The target is an RND transporter from an unclassified member of the Betaproteobacteria; the sequence used may be a single domain of it.

Target sequence: MTATIAAFAFLVLASGSIHGAEGEAHKGQGTVNRVDANAGKVNLTHGPISSLKWPGMTMDFAVKDKQGLAKLKAGQKVEFKVAEQGKGQYVITEIAPVK

Starting binder, a nanobody numbered sequentially along its chain: QVQLVESGGGPVEAGGSLRLSCAASGRTFGISVMAWFRQAPGKEREFLSVLHWRYGIRSIADSVKGRFTMSRDPAKITVYLQMNGLKPEDTAVYYCAASTDPRYTIDSYSEDYDDWGQGTQVTVSS

Structure prediction before any mutation:
């Protein structure tokens, strides 16, 4: 009695990203030093962002939604979320005043 | 006293690729960011890309996004500019620059950089 096992599926799984550039969001807090709303940029002095292993830094950020910058001014304390967009490119996806 | 040396330039046909390198030497301890600029004949220096050395934060100018990629060698103080899909308008002298100010993590001006290389010529023929 001959048993034939004839069940195989060749599925070549491409191990790669099928999504765009959006990484997981990382929460931060800081103070606005300067806003360039037309360019969609903000300079922040922020505290540590432990999920990225970043210390407190002063740096420029691009902001995804430029309209979120309209309510911000120098000296404003903010909470924000930053996500990796492409290799090493970080963009603020949410930013708001801290009450 | 930081010395920056660019290499990898040369002639290339349109549609081709080049990889530029910039090696830093000397008193490199204080380098926070390294950047690529270019200057075409008769034009001002144009910002292309910047990389924050310690945390790998980078940005690329919209004019070359999707074609140019900046990277680094973690074992050396060396940055690279991978240039794909080259066009005749990419013909320029390409400069590497460095600053001790970590603020410059997106587009910046040539005046923001303390140290500059001599440049490497890229010539894209049609």
């Amino acid at each position: 009695m001959t048993a034939t096992i004839a069940a195989f599926a060749f599925l070549v799984l491409a191990s790669g990203s099928i999504h765009g550039a959006e990484g997981e969001a990382h929460k931060g807090q800081g103070t606005v030093n300067r806003v360039d709303a037309n360019a969609g940029k903000v300079n922040l002095t922020h505290g540590p962002i432990s999920s990225l292993k970043w210390p407190g830094m002063t740096m420029d950020f691009a902001v995804k939604d430029k309209q979120g910058l309209a309510k911000l001014k120098a000296g404003q304390k903010v909470e924000f979320k930053v996500a990796e967009q492409g290799k090493g490119q970080y963009v603020i996806t949410e930013i708001a005043p801290v009450k | 006293q930081v010395q920056l040396v660019e290499s990898g330039g040369g002639p290339v046909e349109a549609g081709g690729s080049l990889r530029l390198s910039c090696a830093a030497s000397g008193r490199t301890f204080g380098i926070s960011v390294m950047a690529w600029f270019r200057q075409a004949p008769g034009k001002e220096r144009e910002f292309l890309s910047v990389l924050h050395w310690r945390y790998g934060i980078r940005s690329i100018a919209d004019s070359v996004k999707g074609r140019f990629t900046m990277s680094r060698d973690p074992a050396k103080i060396t940055v690279y500019l991978q240039m794909n899909g080259l066009k005749p308008e990419d013909t320029a002298v390409y400069y590497c620059a460095a600053s001790t100010d970590p603020r410059y993590t997106i587009d910046s001006y040539s005046e923001d950089y303390d140290d500059w290389g001599q440049g490497t010529q890229v010539t894209v023929s049609s």

Everything said here about structure and binding comes from computational prediction, not from measurement.

## Variant 1: G30S/S108P

This variant pairs a substitution in CDR1, G30S, with one in CDR3, S108P. In the starting design, neither the binder's Gly30 nor its Ser108 holds a lasting contact with the target.

The pair is inferior by the score, so the starting design remains the incumbent. The model does not settle on a clear placement for the variant, so the contacts cannot explain the result. Proline is more rigid than serine, which may disturb CDR3, but nothing here separates the two substitutions.

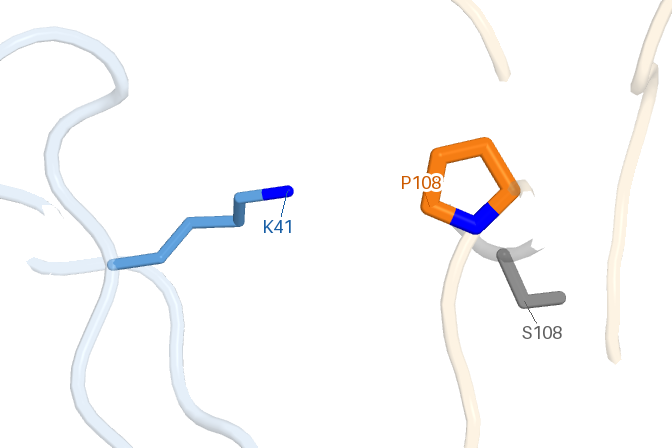
S108P, with the variant laid onto the earlier design's pose: the old side chain is gray, the new one orange, and target residue Lys41 blue. Each close-up shows one of several predicted models, with close polar atoms joined by dashes; the discussion ignores those that don't recur across predictions.

## Variant 2: Y55K/I57L

Both substitutions fall in CDR2. The binder's Tyr55 lies against the target's Trp54, Pro55 and Met57, while its Ile57 nestles against the target's Trp54, Met59 and Tyr90.

The variant is predicted to diminish binding, and the incumbent stays. No reliable new contacts can be read from the model. A likely factor is that lysine brings a charge, and no aromatic ring, to a largely greasy patch; I57L is a much milder change, though its share is unknown.

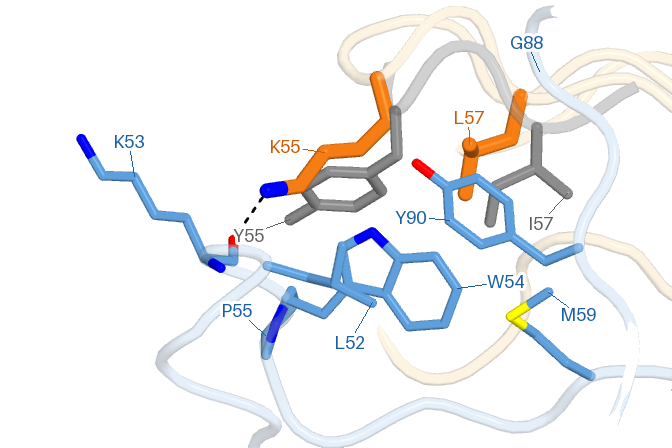
I57L and Y55K, shown with target residues including Trp54, Pro55, Met59 and Tyr90.

## Variant 3: Y55D/D107E

Here Y55D revisits the CDR2 tyrosine that covers the target's Trp54, Pro55 and Met57. In CDR3, D107E lengthens an acidic side chain that forms a salt bridge with the target's Lys41.

The combination is computed to be unfavorable and is not carried forward. Again the predicted placement is too uncertain to show what replaces the old contacts. Since D107E preserves the negative charge, the loss of the ring at position 55 may matter more, but that is only an inference.

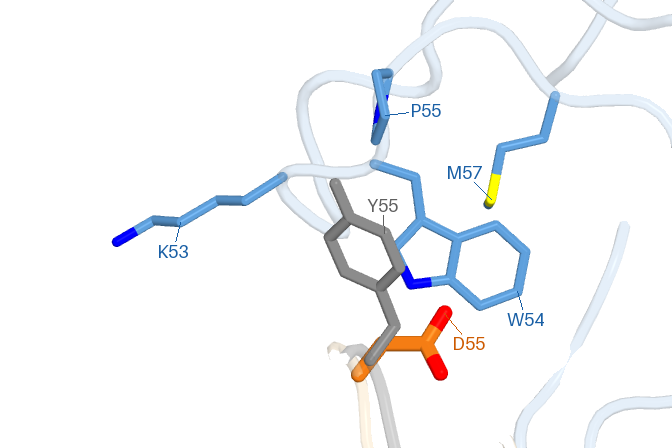
Y55D, with the variant laid onto the earlier design's pose, beside target residues Lys53, Trp54, Pro55 and Met57.

## Variant 4: S32H/Y104Q

S32H changes a CDR1 residue with no lasting contact. Y104Q changes a CDR3 tyrosine that only grazes the target's Asp60.

This variant is far superior by the score and becomes the incumbent, carrying both substitutions forward. The binder shifts on the target. Gln104 now lies against the target's Met57, as does the binder's Ile57; the binder's Thr105 rests on the target's Thr58, and Ile106 pairs with that same residue, backbone to backbone. There are costs: Tyr55 leaves Met57, the Arg58 side chain loses its hydrogen bond to the backbone of Lys87, and Arg103 loses its backbone pairing with Asp60. His32 still touches nothing steadily. The gain may come from the closer fit of CDR3, but the two substitutions are not tested apart.

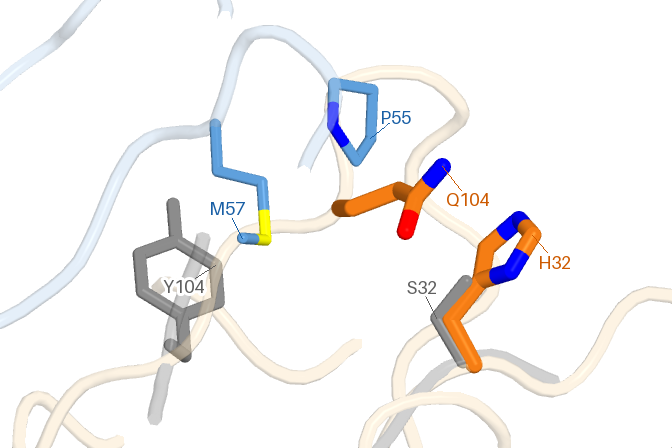
Y104Q and S32H, with the old binder laid onto the new pose, near target residues Pro55 and Met57.

## Variant 5: Y55S/D107L

In the new incumbent, the binder's Tyr55 covers the target's Trp54 and Pro55, and its Asp107 sits against the target's Asp60. Y55S shrinks the first side chain; D107L makes the second greasy.

The variant is expected to reduce affinity by a large margin, and the incumbent holds. Its placement is unclear, so no new contacts can be trusted. Serine is probably too small to cover the surface that tyrosine does, though D107L may contribute as well.

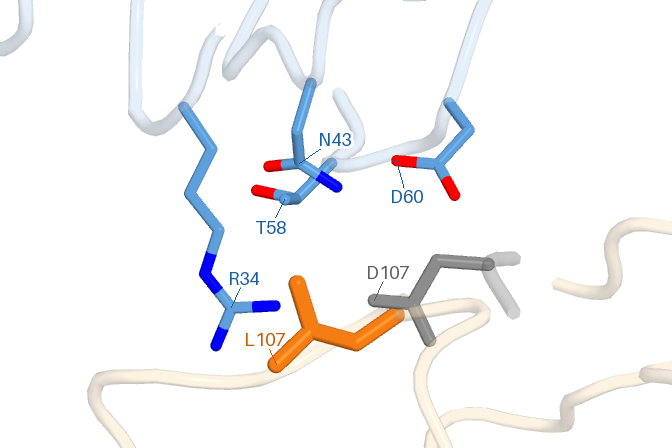
D107L, with target residues Arg34, Asn43, Thr58 and Asp60.

## Variant 6: Y55E/Q104Y/D107Y

Three substitutions come together. Y55E replaces the ring over the target's Trp54 and Pro55, Q104Y restores the original tyrosine in place of the glutamine beside Met57, and D107Y replaces the aspartate next to Asp60.

The result is far inferior by the score, and none of the three is kept. The model gives no dependable placement. A charged glutamate suits the greasy Trp54 and Pro55 surface poorly, which may be part of the problem, but the blame cannot be divided.

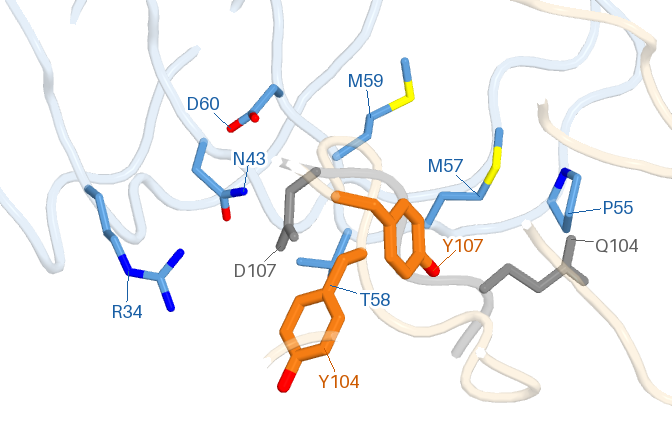
Q104Y and D107Y, with the variant laid onto the earlier design's pose, near target residues including Arg34, Asn43, Met57 and Asp60.

## Variant 7: I106V/D112S

The binder's Ile106, in CDR3, pairs backbone to backbone with the target's Thr58 and Asp60 and leans on Met59. Its Asp112 makes only slight contact with Arg34. I106V trims the first side chain, and D112S removes the charge of the second.

This variant is predicted to boost binding and becomes the incumbent with both substitutions. Val106 keeps every contact that Ile106 had, while Ser112 loses the faint touch on Arg34. The contacts therefore do not account for the gain; they show only that the smaller greasy side chain is tolerated.

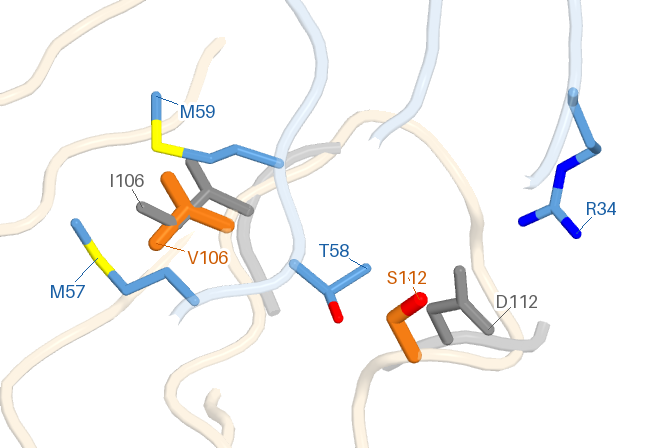
I106V and D112S, with target residues Arg34, Met57, Thr58 and Met59.

## Variant 8: R54K/R58T

Both substitutions are in CDR2. The binder's Arg54 has no lasting contact. Its Arg58 pairs with the target's Gly88 through the backbone and lays its side chain against the same residue.

The variant is computed to be strongly unfavorable, leaving the incumbent in place. Lys54 remains without contact. The binder's Thr58 keeps the backbone pairing but loses the side-chain packing, probably because threonine is much shorter than arginine.

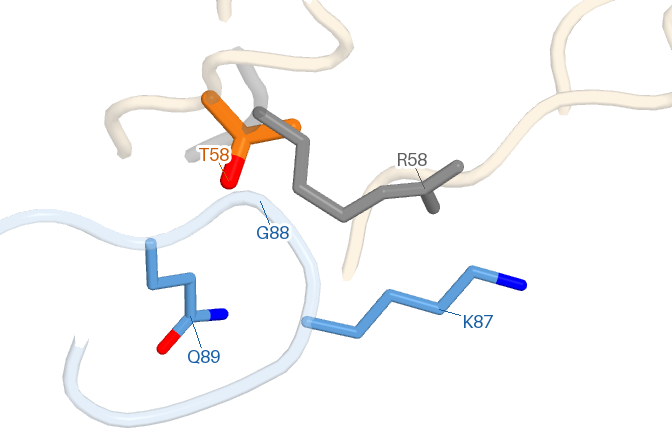
R58T, with target residues Lys87, Gly88 and Gln89.

## Variant 9: Q104L/T105N

These neighbors sit in CDR3. The binder's Gln104 lies against the target's Met57, and its Thr105 lightly brushes the target's Thr58.

The pair is expected to reduce affinity greatly and is dropped. Leu104 slips away from Met57 and just grazes Thr58. Asn105 takes over the contact with Met57, pairs with Thr58 through the backbone, and adds a side-chain hydrogen bond to that residue's backbone; Asp107 gains a salt bridge with Arg34. On paper the interface looks richer, so the contacts do not explain the drop.

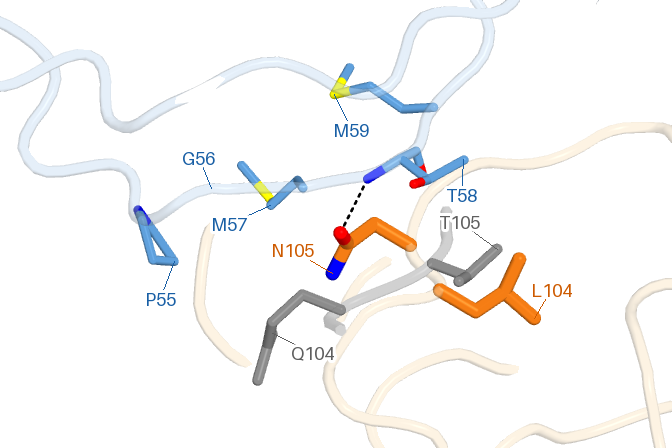
T105N and Q104L, with target residues Pro55, Gly56, Met57, Thr58 and Met59.

## Variant 10: Q104M/T105I

The same two positions change again, this time both to greasy side chains. The starting contacts are as before: Gln104 against the target's Met57, Thr105 lightly on its Thr58.

The variant is inferior by the score, and the incumbent stands. Met104 and Ile105 each make only slight contact with the target's Thr58. Losing the packing against Met57 is a plausible cause, and it also occurs with Q104L.

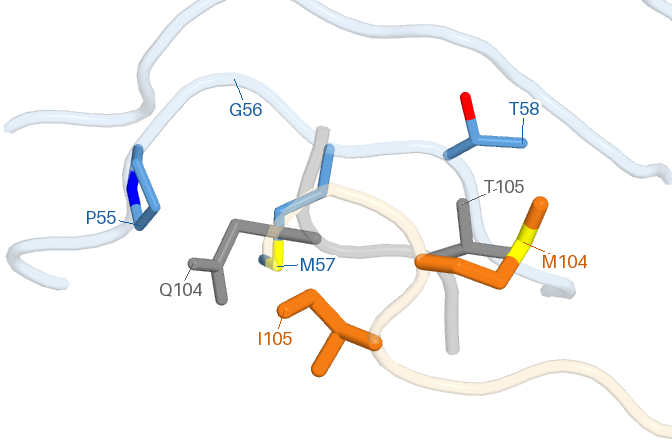
Q104M and T105I, with target residues Pro55, Gly56, Met57 and Thr58.

## Variant 11: G56A/V106T

G56A adds a methyl group in CDR2, where the binder's Gly56 lightly touches the target's Gly88 and Tyr90. V106T puts a polar group on the CDR3 residue that pairs with Thr58 and Asp60 through the backbone and rests on Met59.

Binding is predicted to diminish sharply, so neither substitution is kept. Ala56 retains only its touch on Gly88. Thr106 loses both backbone pairings and the Met59 contact, gaining a side-chain hydrogen bond to the backbone of Asp60. Elsewhere, the binder's Thr105 side chain bonds to the backbone of Thr58, and Asp107 forms a salt bridge with Arg34. Threonine's polarity probably suits Met59 less well than valine does.

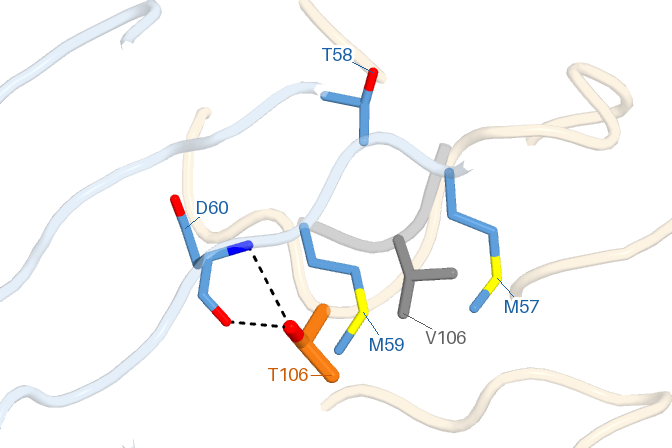
V106T, with target residues Met57, Thr58, Met59 and Asp60.

## Variant 12: D107E/S108Y

The binder's Asp107 hydrogen-bonds to the target's Asn43 and sits against Asp60. Its Ser108 bonds to Asp60 through both backbone and side chain. D107E lengthens the acid; S108Y introduces a large ring.

The variant is far inferior by the score, and the incumbent is unchanged. The binder shifts. Glu107 stays beside Asp60, bonded through its own backbone but with two negative charges close together. Tyr108 reaches Asp36, Lys41 and Asp60, with a hydrogen bond to Asp36. His52, Arg58 and Lys65 gain contacts with Met59, the Lys87 backbone and Gln85, respectively. In exchange, Tyr55 leaves Trp54, Arg58 leaves Gly88, and Val106 loses its pairing with Asp60. Tyrosine's bulk may force the shift.

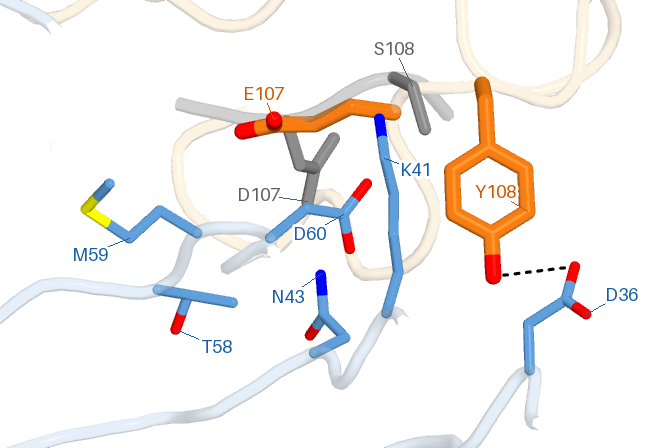
D107E and S108Y, with target residues including Asp36, Lys41, Asn43 and Asp60.

## Variant 13: R58T/T105I

R58T returns, replacing the arginine that packs against the target's Gly88 and pairs with its backbone. T105I accompanies it, at a position that only brushes the target's Thr58.

The combination is computed to be highly unfavorable and is set aside. The model offers no clear placement, so the new contacts are unknown. The loss of arginine's length is a reasonable suspect, given that R58T also appears in another variant that falls far short.

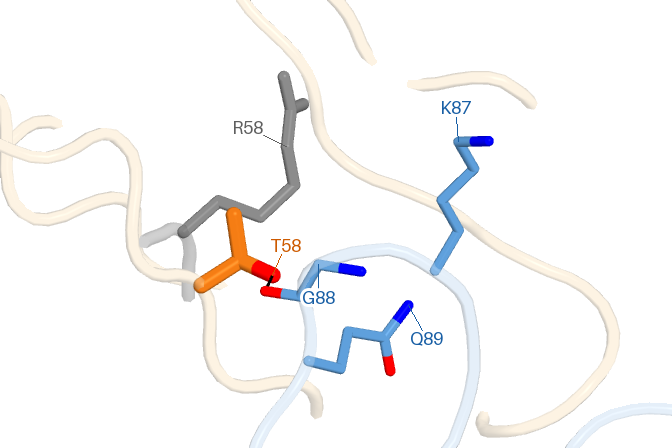
R58T, with target residues Lys87, Gly88 and Gln89.

## Variant 14: T100S/P102R/T105I

All three substitutions are in CDR3. The binder's Thr100 and Pro102 have no lasting contact, and its Thr105 touches the target's Thr58 lightly.

The variant is expected to enhance affinity, and it becomes the incumbent with all three substitutions. Ile105 now packs properly against the target's Thr58, and Gln104 gains a backbone pairing with that residue, while Val106 gives up its pairing with Asp60. Ser100 and Arg102 still touch nothing steadily. Isoleucine's larger greasy surface may help, but no variant isolates it.

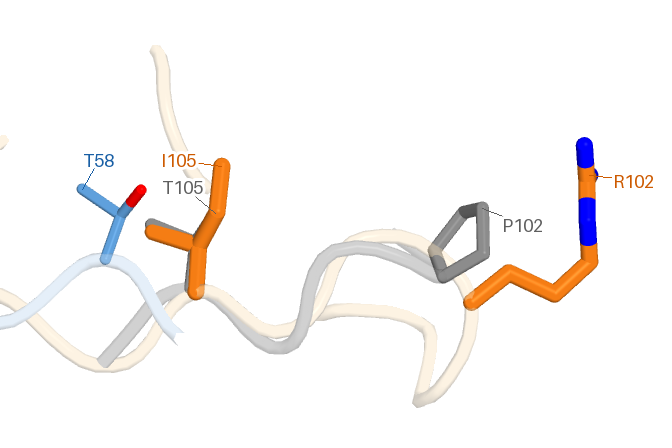
T105I and P102R, with target residue Thr58.

## Variant 15: R58F/S108I

The binder's Arg58 lies along the target's Lys87 and Gly88 and pairs with Gly88 through the backbone. Ser108 holds Asp60 with backbone and side-chain hydrogen bonds. R58F and S108I replace both with greasy side chains.

The variant is predicted to diminish binding by a wide margin and does not advance. Phe58 keeps Gly88 but loses Lys87. Ile108 scarcely meets Asp60, Gln104 loses both Met57 and its pairing with Thr58, and Asp107 loses its bond to Asn43. Isoleucine cannot offer a side-chain hydrogen bond to the charged Asp60, a likely contributor.

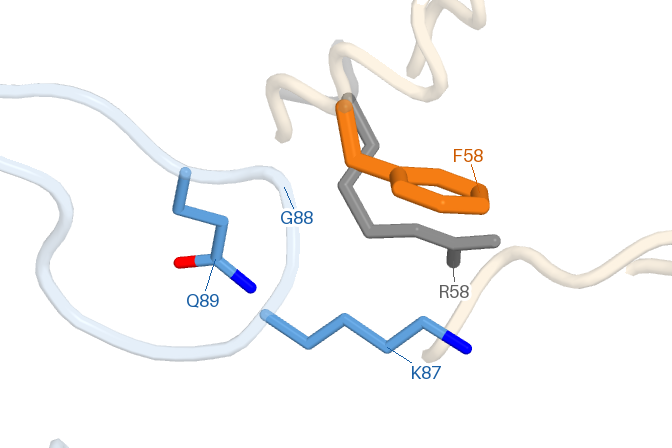
R58F, with target residues Lys87, Gly88 and Gln89.

## Variant 16: I57L/Y109A

The binder's Ile57 fills a pocket formed by the target's Trp54, Met57, Met59 and Tyr90. In CDR3, Tyr109 lies over Arg34 and Asn43. I57L reshapes the first side chain slightly; Y109A removes most of the second.

The pair is far inferior by the score, and the incumbent stays. Leu57 keeps all four contacts, whereas Ala109 hardly reaches Arg34. Val106 regains its pairing with Asp60 but leaves Met59, and the salt bridge from Glu111 to Arg34 disappears. The missing tyrosine bulk is the likelier cause.

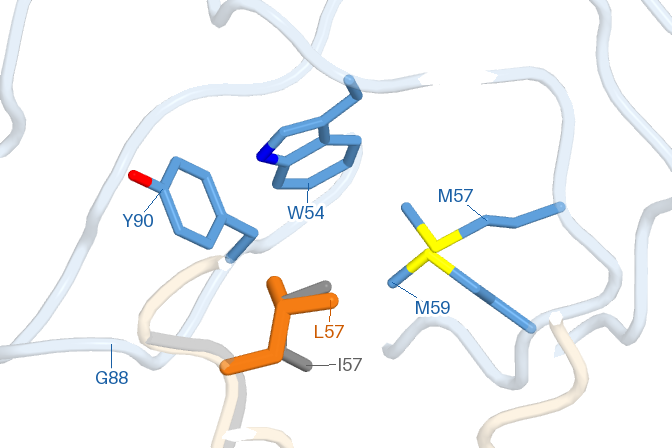
I57L, with target residues Trp54, Met57, Met59, Gly88 and Tyr90.

## Variant 17: G56Q/I57L/V106S

G56Q puts a long polar side chain where the binder's glycine lightly touches the target's Gly88 and Tyr90. I57L again alters the residue seated among Trp54, Met57, Met59 and Tyr90. V106S replaces the valine that rests on Met59 and pairs with Thr58.

The variant is computed to be very unfavorable, and nothing is carried forward. Without a clear placement, the contacts cannot say why. Serine offers little greasy surface to Met59, which may contribute.

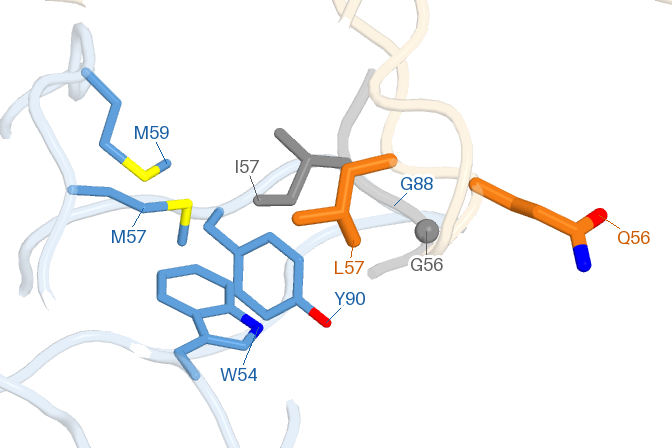
I57L and G56Q, with the variant laid onto the earlier design's pose, near target residues Trp54, Met57, Met59, Gly88 and Tyr90.

## Variant 18: R58H/V106S/Y109M

Three contact residues change. The binder's Arg58 packs along the target's Lys87 and Gly88, Val106 rests on Met59 and pairs with Thr58, and Tyr109 covers Arg34 and Asn43.

Affinity is expected to be greatly reduced, so the incumbent is retained. The predicted placement is again unclear. Histidine is shorter than arginine, serine less greasy than valine, and methionine lacks tyrosine's ring; any of these could matter, and the variant cannot rank them.

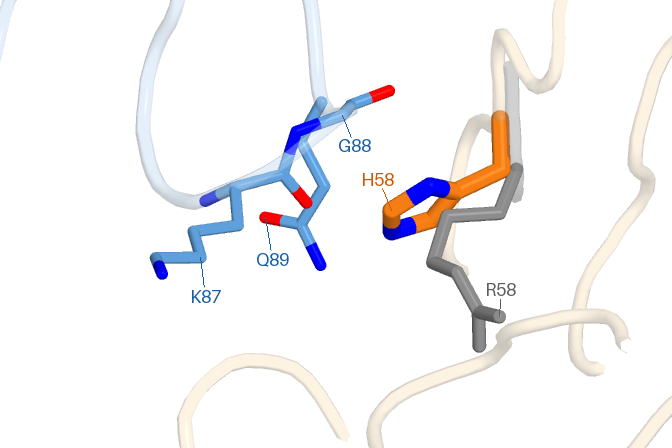
R58H, with target residues Lys87, Gly88 and Gln89.

## The best design

The best design overall is the incumbent set by T100S/P102R/T105I. It also carries S32H, Y104Q, I106V and D112S, and it is far superior to the starting design by the score. Whether it binds in reality is unknown.

Best design: QVQLVESGGGPVEAGGSLRLSCAASGRTFGIHVMAWFRQAPGKEREFLSVLHWRYGIRSIADSVKGRFTMSRDPAKITVYLQMNGLKPEDTAVYYCAASSDRRQIVDSYSESYDDWGQGTQVTVSS

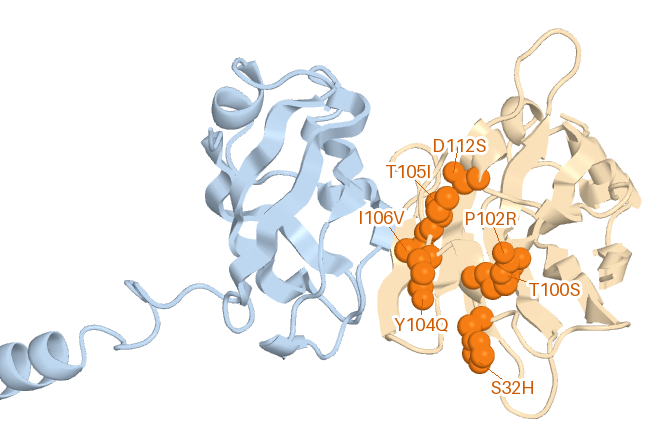
The whole final complex, with the target in pale blue, the binder in pale orange, and the side chains that differ from the start as orange spheres.

## What this target wants from a binder

The predictions favor two groups of contacts. In CDR2, they favor an aromatic residue at position 55, over the target's Trp54 and Pro55: lysine, aspartate, serine and glutamate all appear only in losing variants. Position 57 wants a greasy side chain among Trp54, Met57, Met59 and Tyr90. Isoleucine is the safe choice; leucine can keep the contacts, but its variants all lose alongside other changes. Position 58 favors arginine, long enough to lie along Lys87 and Gly88, over threonine, phenylalanine or histidine. Gly56 is best left small, though alanine and glutamine were never tested alone.

In CDR3, glutamine at 104 is favored beside Met57, over tyrosine, leucine or methionine. Position 105 is less certain: isoleucine appears in both winning and losing company. A compact greasy residue suits position 106 against Met59, with valine preferred and threonine or serine best avoided. Aspartate at 107 is favored over glutamate, leucine and tyrosine, and small, polar Ser108 suits Asp60 better than proline, tyrosine or isoleucine. Tyr109 should keep its ring over Arg34 and Asn43, and Glu111, never varied, supplies a charge that complements Arg34.

Most of these substitutions were made in combination, so each preference is a lead rather than a proven rule. The things to avoid are charge or small size at 55, a shortened side chain at 58, polar replacements at 106, and bulk at 108.